Designing a minibinder against a transglutaminase-like superfamily protein

Target, a transglutaminase-like superfamily protein: MSLEFLNIANLLTKNQTLNQKIITLFYTVRDIPYGNIGSRNAIDVYKQNKGTCSGKHALLKELYVAIGVEVKEFIVMHSFNEIGVDFPKKVQQILDNTNIVDPHNFIKIKVNNQWLTIDATWNLQLKQFNFPINEIWNGNKSMPISVKCTNEVYETTQPEKLKKELIQKLPKKVQNQRLLFLKECTKWLDSV

Starting binder: MKSSPEYALLIRRRAERLGYDRIARQLIAAQAYAGEFESEEEAFAYAEEVLREAGYKNPRLLE

Backbone model:
Amino acid sequence: MSLEFLNIANLLTKNQTLNQKIITLFYTVRDIPYGNIGSRNAIDVYKQNKGTCSGKHALLKELYVAIGVEVKEFIVMHSFNEIGVDFPKKVQQILDNTNIVDPHNFIKIKVNNQWLTIDATWNLQLKQFNFPINEIWNGNKSMPISVKCTNEVYETTQPEKLKKELIQKLPKKVQNQRLLFLKECTKWLDSV
Amino acid sequence: MKSSPEYALLIRRRAERLGYDRIARQLIAAQAYAGEFESEEEAFAYAEEVLREAGYKNPRLLE
């Protein structure tokens, strides 16, 4: 049991019903600015107020577990080239030169005996660039996964381990260009 | 008309501009995400009450 995440969840959701807590934690994590910080640790994402899908969903999972919500963790393979975002030219040039394949993290939570898909990847401020953001959620149904999914989907209890394995299977050029893409995206998103 | 998540972000930005610490900003945004508001004035008044209940003296978010 992590007392640190329990304390965080209790602070954020004070005096709320379970339904309200579930909604509050989704929006709180969703609105953490998207960006690469070199760590996928949930506490680093919270303390630095920045993270990618891996770190943000690790944090959201810890917060949901802290309030007694059951969580399953998933990875789906996708390509950033298919996501439809209005990237600036410098970032788009990377996509134009290489198909940037990426393992994308999302979760499911159990609400009223049903498993609901949750994806808190993109913060609301990114709407202006046409990111596939989950803008409104009322807590009672699945939301779309925030990337253009392939049918290569994995449920895992060790998403960081699996993500590393999946990335290592990519051609070395793709691995290097993926890192460059994430770095340039973060630089861009920090400037907006 | 803004949704509750949009009001929560508006509250957080206003509090940041006015110099409230990170904990205060996170708390008022979190409490607002599940709220229902019909105006910015209502959202800011609610956030002031949240801060007052948390022990902040004379909170001000309305200008």

Every structure and binding effect described here is a computational prediction rather than a measurement.

1. The first replacement is A30S, in binder helix 2, where alanine rests against target L12 and its backbone hydrogen-bonds to target Q16. Predicted affinity decreases sharply, so the starting design remains the running best. No reliable binding pose emerges, possibly because a hydroxyl is poorly suited to a spot beside leucine.

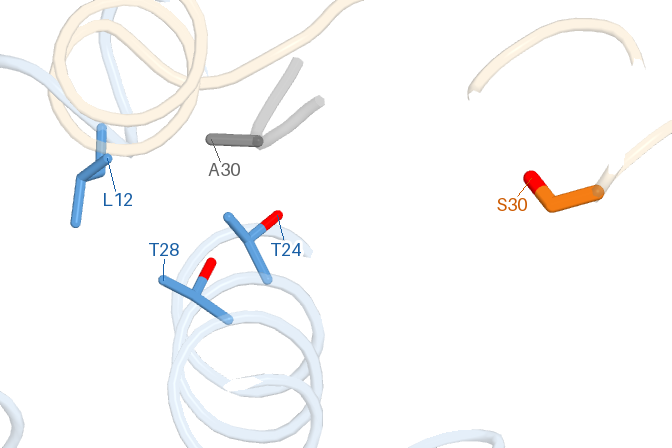
A30S laid onto the earlier pose, with the old side chain gray, the new one orange and target L12, T24 and T28 blue. Throughout, dashed lines are the polar contacts of just the one model drawn; a bond that most other predictions lack is treated as absent in the text.

2. A34Q changes a binder loop alanine, just past helix 2, that touches target Q20. The replacement is predicted to boost binding and joins the running best. Glutamine keeps that contact and adds hydrogen bonds to target T24 and the Q20 backbone, so its long, neutral amide probably reaches partners that a methyl cannot. Elsewhere, binder R12 and Y33 gain hydrogen bonds to the backbones of target D31 and Y27, respectively, and binder L9 meets target Q125.

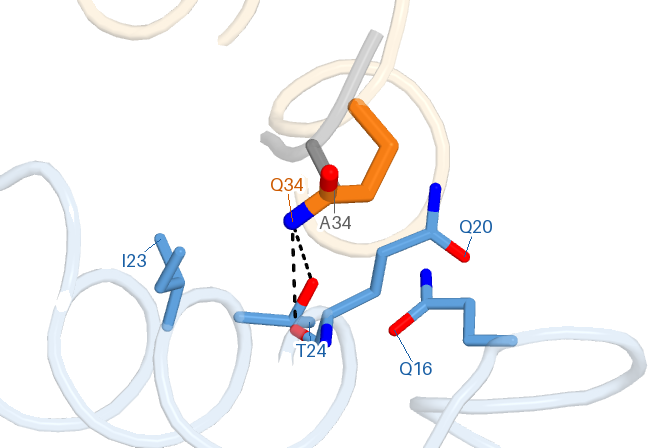
A34Q with target Q16, Q20, I23 and T24.

3. Y33R replaces a helix 2 tyrosine that lies against target Y27 and T28 and hydrogen-bonds to target D31 and the Y27 backbone. Predicted affinity decreases greatly. The binder can no longer be placed with confidence. Although arginine could pair with aspartate, it probably cannot reproduce the ring's fit.

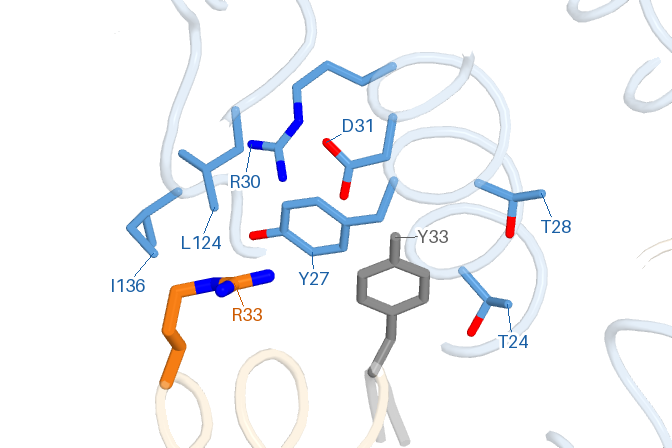
Y33R overlaid on the earlier pose, near target Y27, T28 and D31.

4. Q34S shortens the binder loop residue that hydrogen-bonds to target Q20 and T24. This step is predicted to diminish binding severely. The model finds no dependable pose; serine is polar, but likely too short to span both partners.

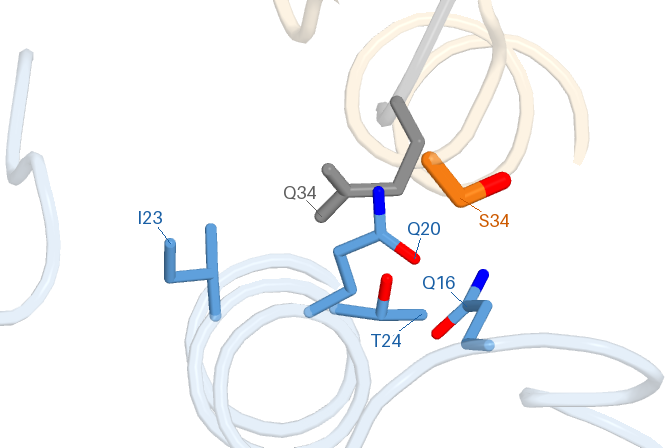
Q34S with target Q20, I23 and T24.

5. In helix 2, Q31R replaces a glutamine that hydrogen-bonds to the backbone of target L12 and K14. A large decrease in predicted affinity follows. The complex becomes uncertain, perhaps because the longer, charged arginine cannot match the amide's geometry against that backbone.

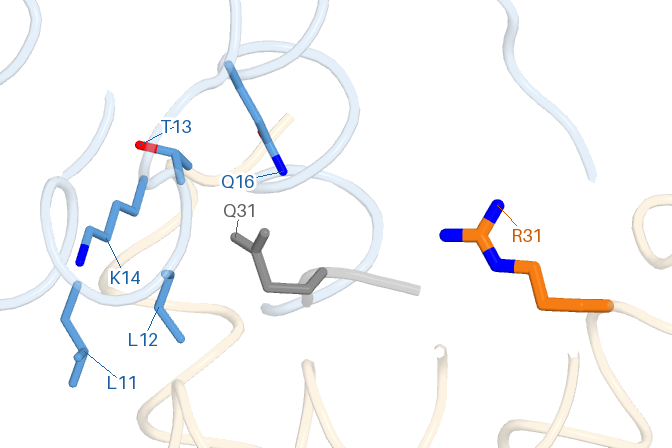
Q31R laid onto the earlier pose, beside target L12, T13 and K14.

6. I23K alters a helix 2 isoleucine that only grazes target L11. Predicted affinity decreases steeply, and no convincing pose remains. So slight a contact does not explain the loss, though isoleucine may support the binder's own hydrophobic packing.

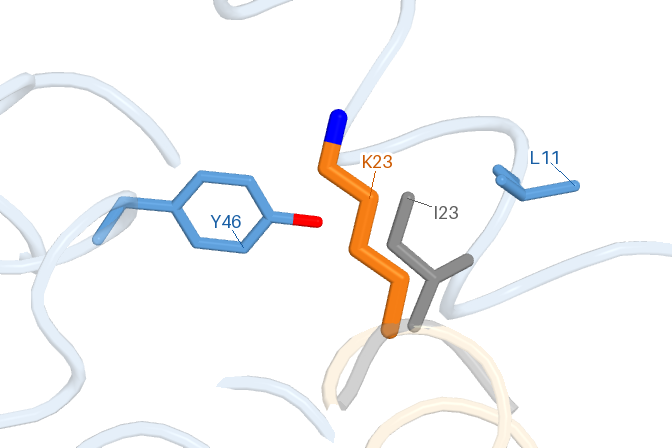
I23K with target L11 and Y46.

7. R22S removes a helix 2 arginine that hydrogen-bonds to the backbone of target Y46 and leans on target K47. It is predicted to diminish binding. Serine touches target N49 instead, binder Q26 rearranges its hydrogen bonds, and binder P5 loses target I136. Arginine's reach probably helps keep the binder seated.

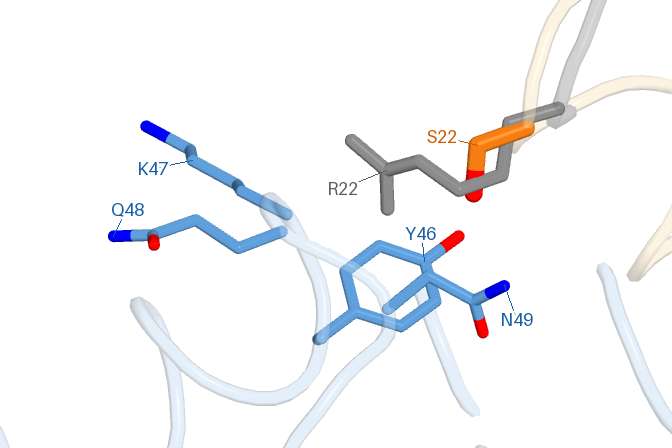
R22S with target Y46, K47 and N49.

8. In binder helix 1, L9F enlarges a leucine nestled against target L124 and Q125. Predicted affinity decreases by a wide margin, leaving A34Q as the only replacement carried forward. No trustworthy pose is found, suggesting that the rigid ring fits this space poorly.

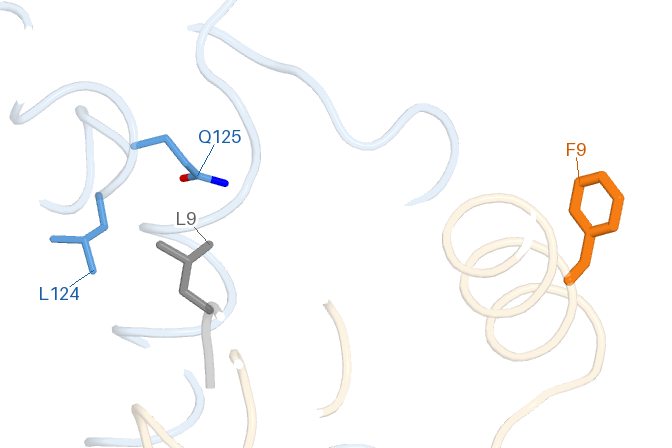
L9F overlaid on the earlier pose, beside target L124 and Q125.

9. G35V changes a binder loop glycine with no lasting target contact. Predicted affinity increases, and the running best now carries A34Q and G35V. Valine makes no consistent contact either, but neighboring binder Q34 now touches target I23. Being less flexible than glycine, valine may steady the loop that presents this glutamine.

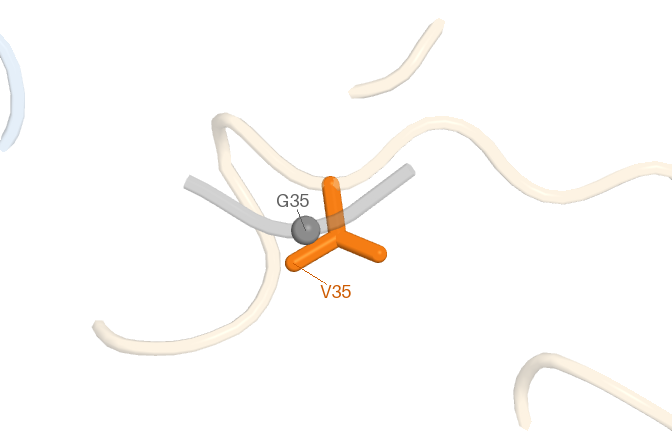
G35V, with no target residue near enough to draw.

10. A30E puts glutamate in place of the helix 2 alanine that touches target L12. The replacement is predicted to diminish binding greatly. As with serine, no reliable pose emerges, which suggests that this site prefers a small, nonpolar side chain.

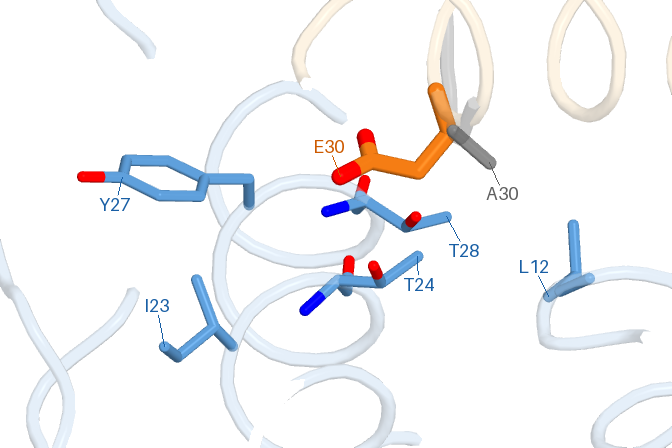
A30E with target L12, I23, T24, Y27 and T28.

11. Q34K replaces the loop glutamine that touches target I23 and hydrogen-bonds to target Q20 and T24. Predicted affinity decreases sharply. Lysine lies against target Q16 instead and makes neither hydrogen bond, while binder Y33 picks up target T24. Length alone seems insufficient: an amide both donates and accepts hydrogen bonds, whereas lysine's charged tip only donates.

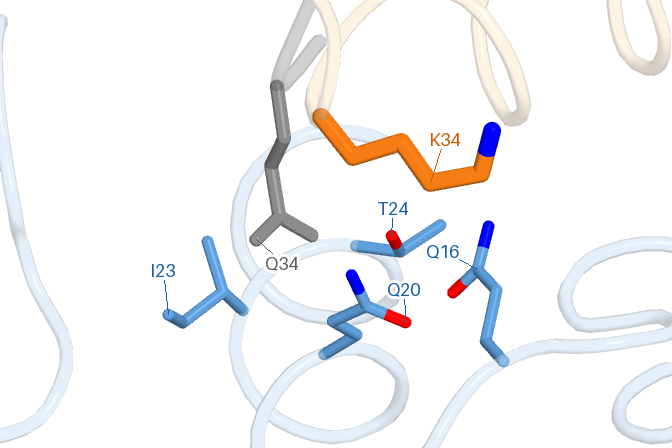
Q34K with target Q16, Q20, I23 and T24.

12. Y33R is tried again, now alongside G35V, removing the helix 2 tyrosine that engages target Y27, T28 and D31. Once more, it is predicted to diminish binding severely. The pose is again unresolved, so the altered loop apparently cannot compensate for losing the ring and its hydroxyl.

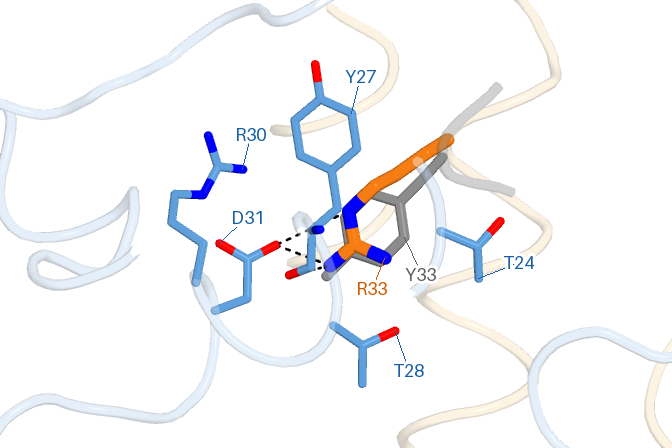
Y33R with target Y27, T28, R30 and D31.

13. R13D reverses the charge of a helix 1 residue that just brushes target Q125. This step is predicted to boost binding and is carried forward with A34Q and G35V. Aspartate also only skims Q125. Binder L9 trades target Q125 for target D31, and binder E6 no longer sits close to the similarly charged target E135. The benefit may be indirect, through a small shift that eases repulsion.

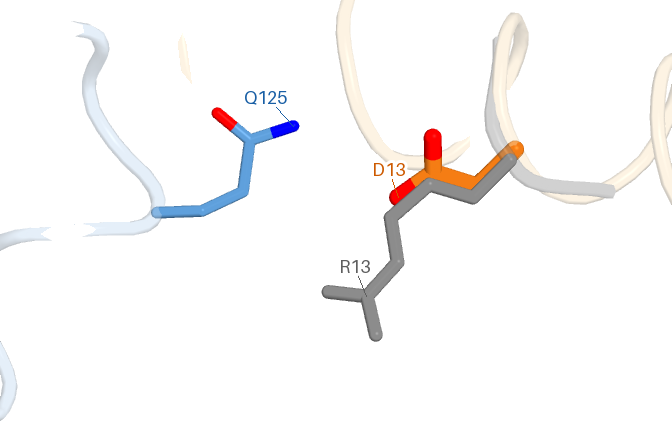
R13D with target Q125.

14. Q34A restores the original loop alanine in place of the glutamine contacting target Q20, I23 and T24. Predicted affinity decreases greatly against the running best. Alanine still touches Q20, but the I23 contact and both hydrogen bonds vanish, while binder R22 and Y33 adjust their contacts. This reversal supports the idea that the glutamine anchors the loop to the target.

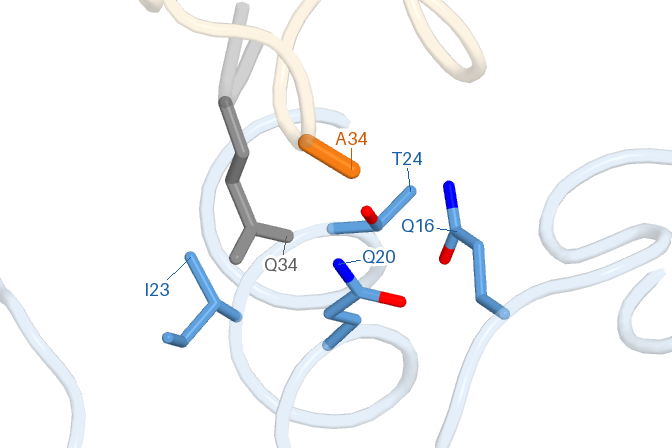
Q34A with target Q20, I23 and T24.

15. I11L exchanges a helix 1 isoleucine, which has no persistent target contact, for its isomer. Predicted affinity is essentially unchanged, and the running best keeps isoleucine. Leucine does not engage the target steadily either, and presumably fills a similar hydrophobic role in the binder.

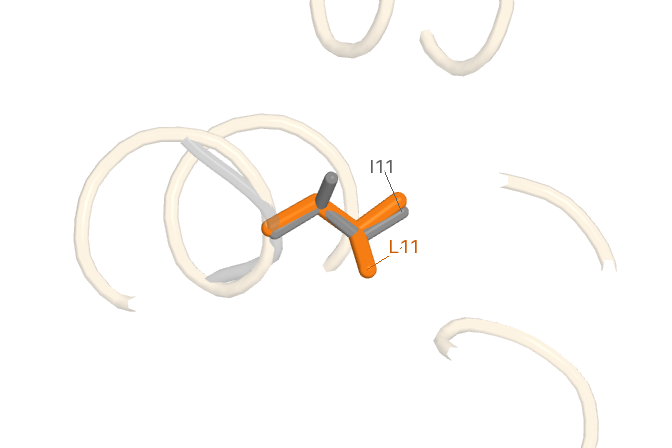
I11L, with no target residue close enough to show.

16. Q31E turns the helix 2 amide that hydrogen-bonds to the backbone of target L12 and K14 into a carboxylate. Predicted affinity decreases. Glutamate loses both bonds and merely brushes K14, probably because it cannot donate hydrogen bonds to backbone carbonyls. Elsewhere, binder E6 gains a salt bridge to target K127 but again approaches the negative target E135.

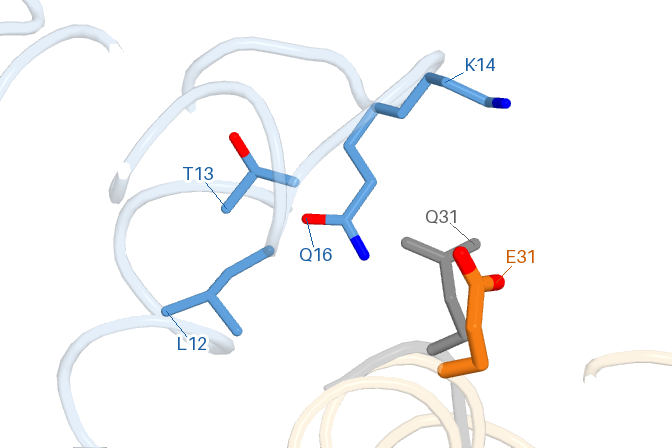
Q31E with target L12, T13, K14 and Q16.

17. Q34D puts aspartate at the loop position where glutamine meets target Q20, I23 and T24. It is predicted to diminish binding drastically and is not kept. The model cannot settle on a pose; aspartate likely lacks both the reach and the hydrogen-bond donor that glutamine supplies.

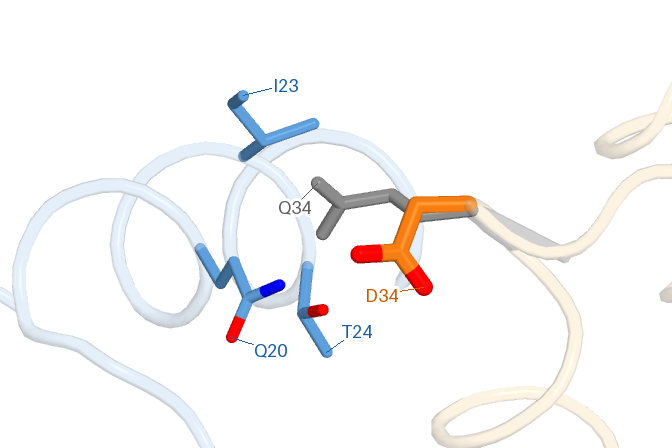
Q34D laid onto the earlier pose, near target Q20, I23 and T24.

The overall best design comes from step 13 and carries R13D, A34Q and G35V. Its predicted affinity is far higher than that of the starting binder, and its interface is modelled with confidence.

Final binder: MKSSPEYALLIRDRAERLGYDRIARQLIAAQAYQVEFESEEEAFAYAEEVLREAGYKNPRLLE

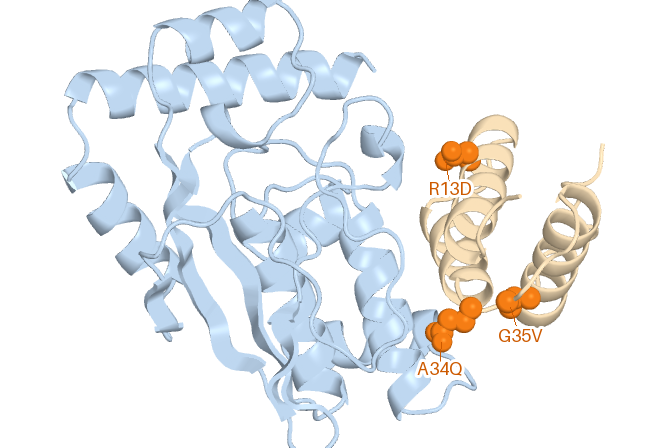
The whole final complex, with the target pale blue, the binder pale orange and the side chains that differ from the start as orange spheres.

For this target, the predictions favor an interface built around binder helix 2 and the loop after it, with two glutamines reaching the target backbone. Binder Q31 hydrogen-bonds to target L12 and K14, and neither arginine nor glutamate substitutes for it. Binder Q34 engages target Q20, I23 and T24, and is strongly preferred over alanine, serine, lysine and aspartate. Nearby, the predictions favor a small, nonpolar binder A30 against target L12, an aromatic binder Y33 at target Y27 and D31, and a long binder R22 reaching target Y46. On helix 1, leucine at position 9 suits the patch around target L124 better than phenylalanine does. Binder P5, R12, Q26 and L27 also contact the target, but their preferences are untested.

Away from the main contacts, the predictions favor valine over glycine at binder position 35 and aspartate over arginine at 13, probably for indirect reasons. They argue against polar or charged residues at binder position 30, lysine at 23, serine at 22, arginine at 33, and trading either glutamine's neutral amide for a charge.